User: The target is the archaeal large ribosomal subunit protein uL24, and the binder is a 92-residue minibinder.

Target sequence: MNTVISAQPRKQRNFRRNAPLHKRQKMMGCLLSKELRNEYNRRTIPVRKKDIVKVMRGEFKDKIGEVLRVDPDKYKIYVDQVTSAKADGTKVESAIDPSNVMVTNLFLEDEKRRKVLGRKISATEDE

Starting design: DEELLRRLREFLEKNDRLMEYVIRRGRDSEEGRYILRNLKQMKRHLRQMIEEVRRIDESDRRSREKMREQVEQLIRIFSRRHRKYRRAIEAQ

Computed backbone of the complex, before any changes:
């Protein structure tokens, strides 16, 4: 005599993958460097143009560059110095997955970015 | 490798001098405070690069060339930002 054990419900069948576009844009989170995590008490932040990132894995591992643009529809970013050369020598920007980069310097001159961080600059962090 | 360390240390000194300038002239403004925070991030990054350069195996030519490229790009980016920050503070 056997009891039919129900497997866990299929996550994909009941799980909606239809997040609104603005929520999908928020899914562009990138890992913060250890120093930034300690400073802002968060592990990730939605990446923005002009942030400086380091590629942590993949063909372009260890490349450092400034984010040139962000494509939230494709979940890709484009980083300065992260390019491929075509046969004719033309450089083509290579799309990078945000999960493969770490933000090392935050672009803080943008008022909208500062509001996302939700934290005032503290004088107690001076050296 | 000693050349890379010298470049990084020289830029770190420039970064410290700009931080002092911003503290003197722009600390009371919201923009000045955020510029100072950016400079602090850059200082930490420069210190981290110095440590990474010190750890490179001298016999590993590929790692040395990668590090040279990283240092040069970082200094190029930071130099542009230094000029922007100085202009922003002077405009206040």
């Amino acid at each position: 005599m056997n009891t039919v054990i129900s497997a866990q419900p299929r996550k994909q069948r009941n799980f909606r993958r239809n997040a609104p576009l603005h929520k999908r844009q928020k899914m562009m989170g990138c890992l913060l460097s250890k120093e930034l995590r300690n400073e802002y008490n968060r592990r990730t932040i939605p990446v923005r143009k002009k942030d400086i990132v380091k590629v942590m894995r993949g063909e372009f591992k260890d490349k450092i560059g400034e984010v040139l643009r962000v494509d939230p529809d494709k979940y890709k970013i484009y980083v300065d110095q992260v390019t491929s050369a075509k046969a004719d020598g033309t450089k083509v920007e290579s799309a990078i997955d945000p999960s493969n980069v770490m933000v090392t310097n935050l672009f803080l001159e943008d008022e909208k970015r500062r509001k996302v961080l939700g934290r005032k600059i503290s004088a107690t962090e001076d050296e | 490798d000693e050349e890379l360390l010298r470049r990084l240390r020289e830029f770190l000194e420039k970064n410290d001098r700009l931080m002092e300038y911003v503290i003197r002239r722009g600390r009371d403004s919201e923009e000045g405070r955020y510029i100072l925070r950016n400079l602090k991030q850059m200082k930490r990054h420069l210190r981290q690069m110095i440590e990474e350069v010190r750890r490179i195996d001298e016999s590993d030519r590929r790692s040395r060339e990668k590090m040279r490229e990283q240092v040069e790009q970082l200094i190029r980016i930071f130099s542009r930002r230094h000029r922007k920050y100085r202009r922003a503070i002077e405009a206040q």

How does the binder sit?

Model: Its second and third helices form the interface. On helix 2, Tyr34, Arg37 and Asn38 gather around target Leu108, while Gln41 lies against target Leu36, Asn105 and Leu106. On helix 3, Ile77, Phe78 and Arg81 cover target Ile52. Salt bridges flank both patches. All structures and binding outcomes here are computed, and none has experimental support.

User: What does mutating the binder's glutamine 41 to tyrosine do?

Model: It is predicted to impair binding severely. Gln41 hydrogen-bonds to the backbone of target Leu106, whereas the tyrosine variant has no reliable modelled placement. A rigid ring may not fit where the slender amide does. The starting design remains the parent sequence, the best so far, on which each step builds.

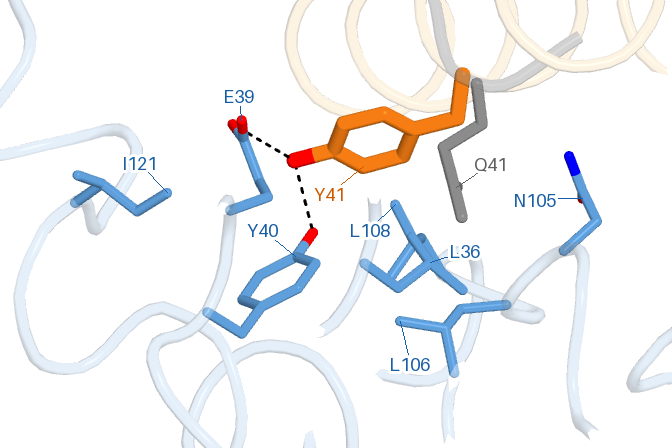
Glutamine 41 to tyrosine near target Leu36, Asn105 and Leu106, with the old side chain gray, the new one orange and target residues blue. The close-ups each come from a single predicted structure, whose polar contacts are dashed; only those that persist from model to model count as bonds in the text.

User: What about arginine 44 to glutamine with arginine 47 to methionine?

Model: The pair is predicted to be neutral and is not kept. On helix 2, Arg44 gives up its salt bridge to target Glu39, and position 47 makes no lasting contact either way. That bridge appears dispensable.

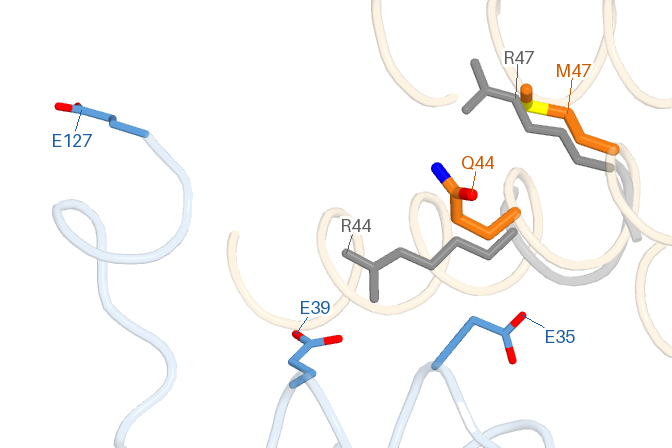
Arginine 44 to glutamine and arginine 47 to methionine, with target Glu35, Glu39 and Glu127.

User: And isoleucine 23 to arginine with lysine 43 to arginine?

Model: This design is predicted to bind better and becomes the parent sequence. Neither position 23 on helix 1 nor position 43 on helix 2 touches the target consistently before or after, so the contacts leave the gain unexplained.

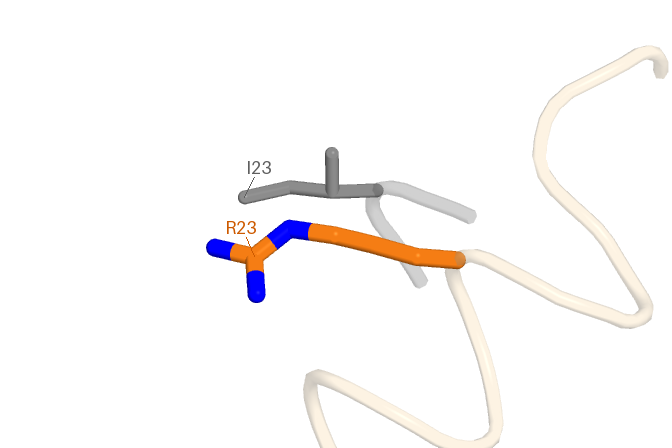
Isoleucine 23 to arginine, with no target residue near enough to draw.

User: How does arginine 81 to glutamate with tyrosine 85 to tryptophan fare?

Model: It is predicted to be strongly deleterious and is dropped. In the parent sequence, Arg81 hydrogen-bonds to the backbone of target Lys50, rests on target Ile52 and pairs with target Glu66, while Tyr85 only grazes target Glu109. The variant cannot be placed with confidence. Repulsion between Glu81 and target Glu66 is plausible, though the bulky tryptophan may contribute.

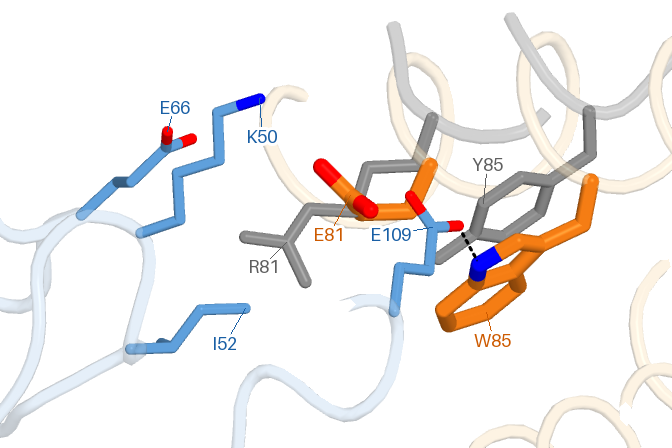
Arginine 81 to glutamate and tyrosine 85 to tryptophan, with target Lys50, Ile52, Glu66 and Glu109.

User: What if the step is tyrosine 85 to arginine alone?

Model: That is predicted to improve binding, and it is carried forward. Near the end of helix 3, a glancing contact with target Glu109 becomes a salt bridge. The binder's Ile35 and Asn38 also gain contacts with that glutamate, suggesting that a long, positive side chain helps settle this target loop against both helices.

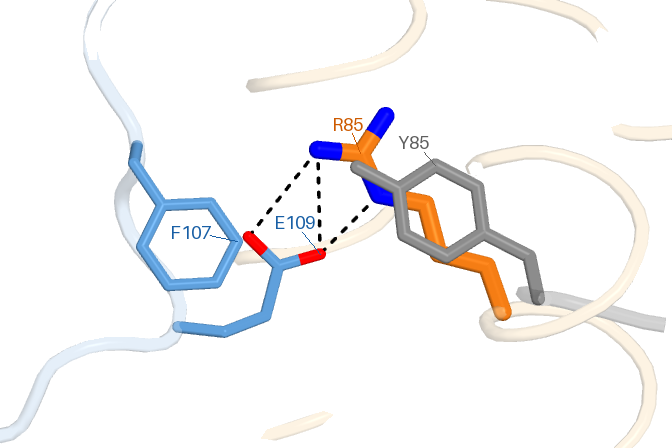
Tyrosine 85 to arginine, with target Phe107 and Glu109.

User: What comes of asparagine 38 to histidine with isoleucine 77 to valine?

Model: They are predicted to diminish binding sharply, so neither is kept. His38 trades asparagine's hydrogen bond to target Glu109 for bonds to the backbone of target Leu106 and Leu108, but the binder's Tyr34 loses target Leu108. The shorter Val77 holds target Ile52 and loses target Gly65. Looser packing at either patch could outweigh the new bonds.

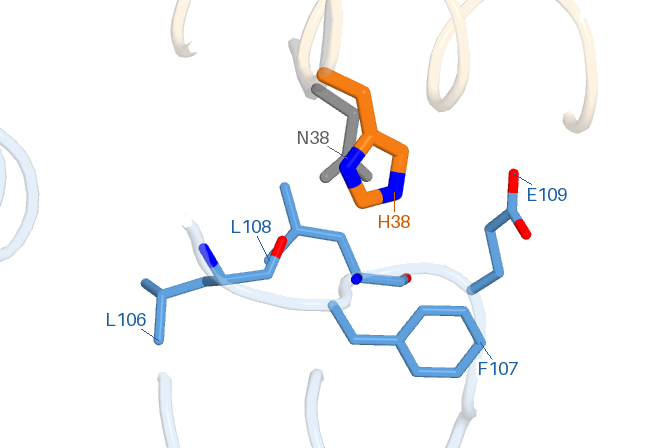
Asparagine 38 to histidine, with target Leu106, Phe107, Leu108 and Glu109.

User: And arginine 37 to valine with arginine 81 to leucine?

Model: The design is predicted to bind worse and is set aside. Val37 keeps target Leu108 but loses target Ile121 and the salt bridge to target Glu39. Leu81 merely brushes target Ile52 and cannot make arginine's polar bonds. Either loss could be responsible.

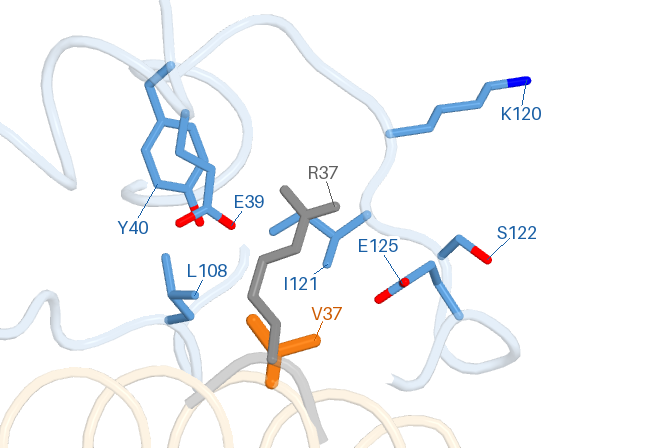
Arginine 37 to valine, with target Glu39, Leu108 and Ile121.

User: How about arginine 37 to histidine with histidine 45 to tyrosine?

Model: Predicted binding is essentially unchanged, and the parent sequence stays. His37 retains the packing on target Leu108 and Ile121, replacing the salt bridge with a hydrogen bond to target Tyr40. Further along helix 2, Tyr45 hydrogen-bonds to target Thr104 where histidine bonds to target Asn105. These look like even exchanges.

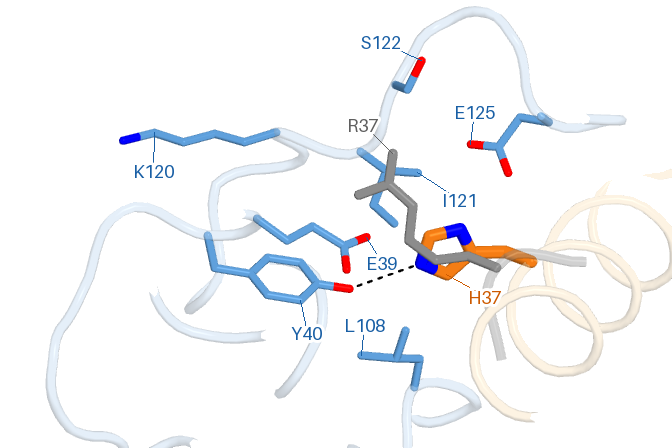
Arginine 37 to histidine, with target Glu39, Tyr40, Leu108 and Ile121.

User: What happens with asparagine 38 to tyrosine and arginine 85 to threonine?

Model: This step is predicted to impair binding and is discarded. Tyr38 lies against target Leu106 instead of Leu108 and Glu109, and the short, uncharged Thr85 loses its salt bridge. Both mutations release target Glu109, which may explain the decline.

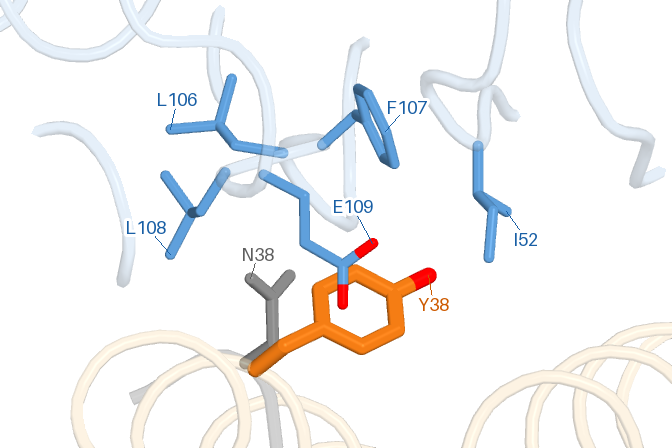
Asparagine 38 to tyrosine, with target Leu106, Leu108 and Glu109.

User: And glutamate 30 to glutamine with arginine 85 to lysine?

Model: The pair is predicted to be deleterious and is not adopted. Position 30 on helix 2 only skims target Arg114 in both designs, and Lys85 preserves the bridge to target Glu109. The binder's Tyr34 gains a hydrogen bond to target Arg114 but leaves target Leu108. These contacts offer no clear cause, though keeping a positive charge at 85 does not protect this pair.

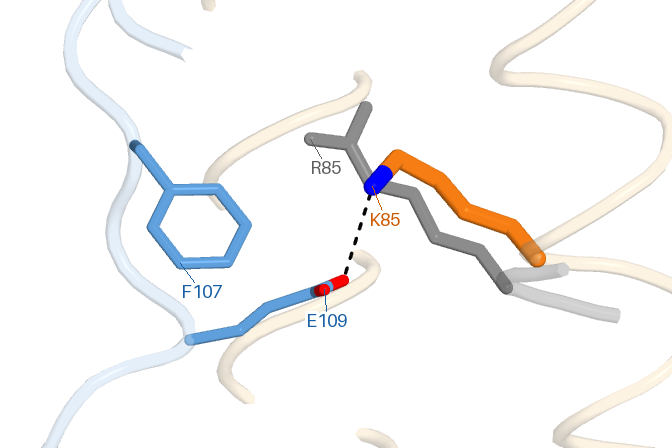
Arginine 85 to lysine, with target Phe107 and Glu109.

User: What does arginine 37 to alanine with glutamine 48 to valine do?

Model: It is predicted to make little difference to binding, so the parent sequence stands. Ala37 loses the salt bridge and only faintly touches target Leu108, Ile121 and Ser122. Val48, on helix 2, packs against target Glu35 in place of a hydrogen bond. Arg37 thus seems expendable, which points toward position 81 in the earlier valine and leucine pair.

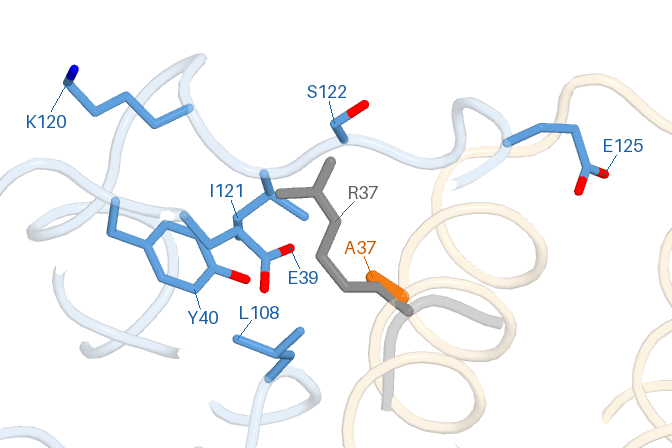
Arginine 37 to alanine, with target Leu108, Ile121 and Ser122.

User: What about aspartate 16 to arginine with asparagine 38 to methionine?

Model: Together they are predicted to boost binding, giving a new parent sequence. Position 16 on helix 1 has no stable target contact in either form. Met38 gives up the hydrogen bond to target Glu109 but lies along target Phe107, Leu108 and Glu109, and the binder's Arg33 gains target Ile121. A flexible, nonpolar chain plausibly suits this loop, although an indirect effect of Arg16 cannot be excluded.

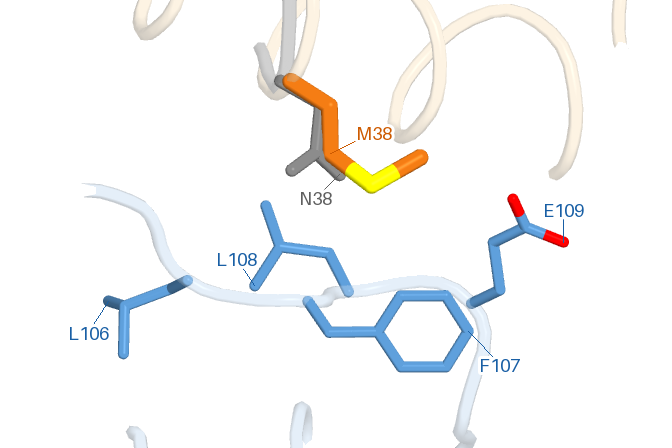
Asparagine 38 to methionine, with target Phe107, Leu108 and Glu109.

User: And methionine 38 to valine with glutamate 69 to arginine?

Model: This design is predicted to bind much worse and is dropped. The short, branched Val38 hardly reaches target Leu108 and loses the rest of the loop. On helix 3, reversing the charge at 69 removes a salt bridge to target Lys63. Both mutations may cost something.

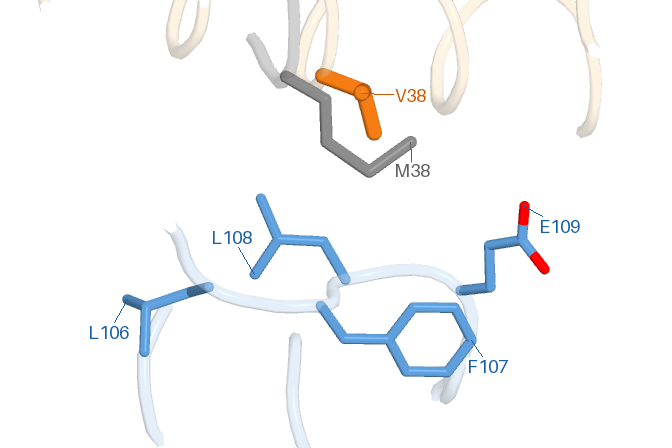
Methionine 38 to valine, with target Phe107, Leu108 and Glu109.

User: How does glutamine 41 to leucine with leucine 74 to valine turn out?

Model: It is predicted to be highly deleterious, and neither mutation stays. Leu41 keeps its main-chain hydrogen bond to target Asn105 but loses the bond to the backbone of target Leu106 and packs on target Leu108 instead. On helix 3, Val74 makes firmer contact with target Ile64 than leucine does. The missing amide is the likelier cause, though it is not isolated here.

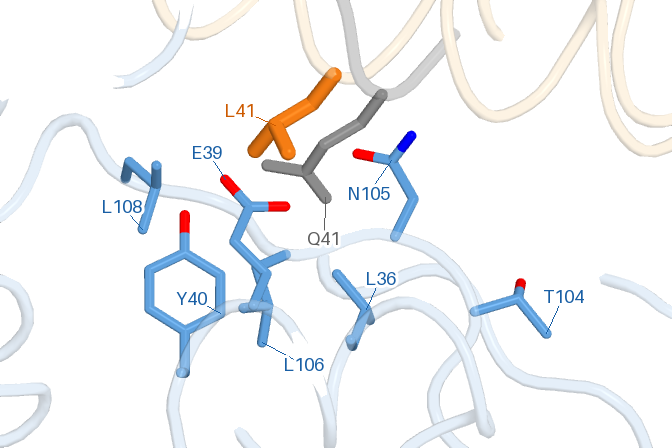
Glutamine 41 to leucine, with target Asn105, Leu106 and Leu108.

User: What of arginine 37 to tryptophan with glutamine 70 to histidine?

Model: They are predicted to impair binding greatly and are not kept. Trp37 loses the salt bridge but spreads over target Tyr40, Leu108, Arg114 and Ile121. His70, on helix 3, keeps target Ile64 and adds target Lys54, yet loses the hydrogen bond to the backbone of target Asp62. That loss could be the cause, or tryptophan's bulk may shift helix 2, where the contacts of Gln41 and Gln48 change.

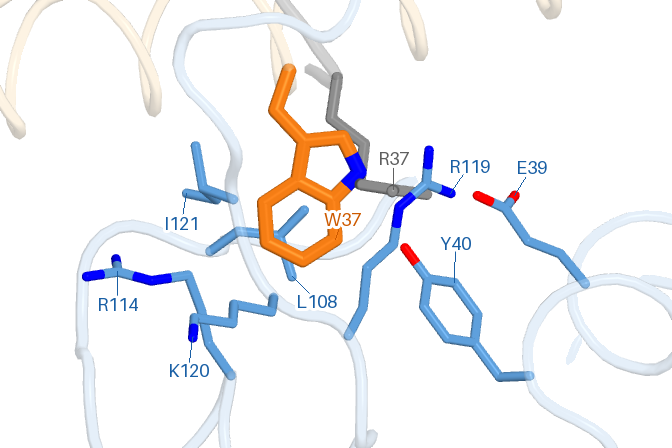
Arginine 37 to tryptophan, with target Tyr40, Leu108, Arg114 and Ile121.

User: And glutamine 41 to glycine?

Model: It is predicted to diminish binding, leaving the parent sequence in place. Gly41 only brushes target Asn105, losing the packing and hydrogen bond at target Leu106, and glycine may also loosen the helix. The predicted penalty is milder than tyrosine's on the starting design, hinting that a gap is tolerated better than a misfit.

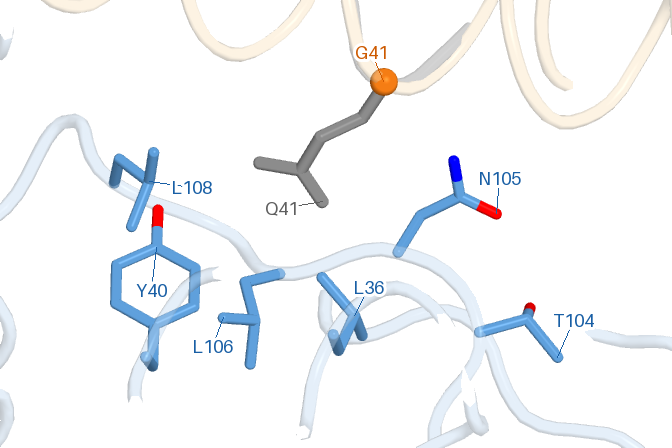
Glutamine 41 to glycine, with target Asn105 and Leu106.

User: Which design is best overall, and what does this target want?

Model: The best carries aspartate 16 to arginine, isoleucine 23 to arginine, asparagine 38 to methionine, lysine 43 to arginine and tyrosine 85 to arginine. It is predicted to bind far better than the start, with a confidently modelled interface in which Arg43 now reaches target Glu127.

Final design: DEELLRRLREFLEKNRRLMEYVRRRGRDSEEGRYILRMLKQMRRHLRQMIEEVRRIDESDRRSREKMREQVEQLIRIFSRRHRKRRRAIEAQ

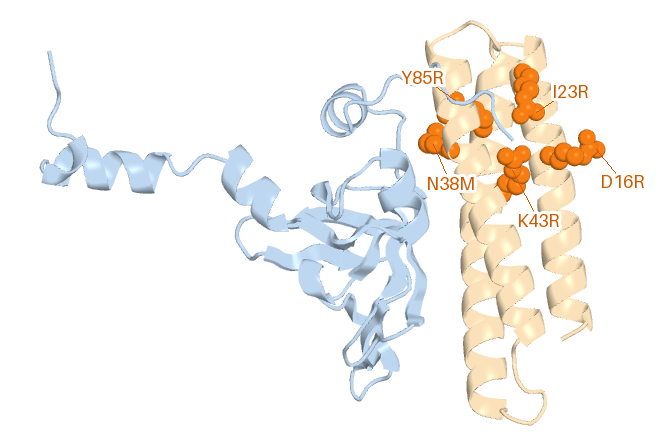
The whole final complex, with the target pale blue, the binder pale orange and side chains that differ from the start as orange spheres.

The predictions favor a binder that holds the target's stretch from Asn105 to Glu109. Gln41 offers a slim amide to the backbone of target Leu106, and Arg85 offers a long, positive side chain to target Glu109; single mutations support both. Paired mutations suggest flexible, nonpolar methionine at 38, Ile77 and Arg81 over target Ile52, and Glu69 and Gln70 facing target Lys63 and Asp62. The binder's salt bridges from 37 and 44 appear optional.

The predictions disfavor tyrosine or glycine at 41. With less certainty, they also argue against leucine there, rings or valine at 38, tryptophan at 37, and removing or reversing the positive charge at 81.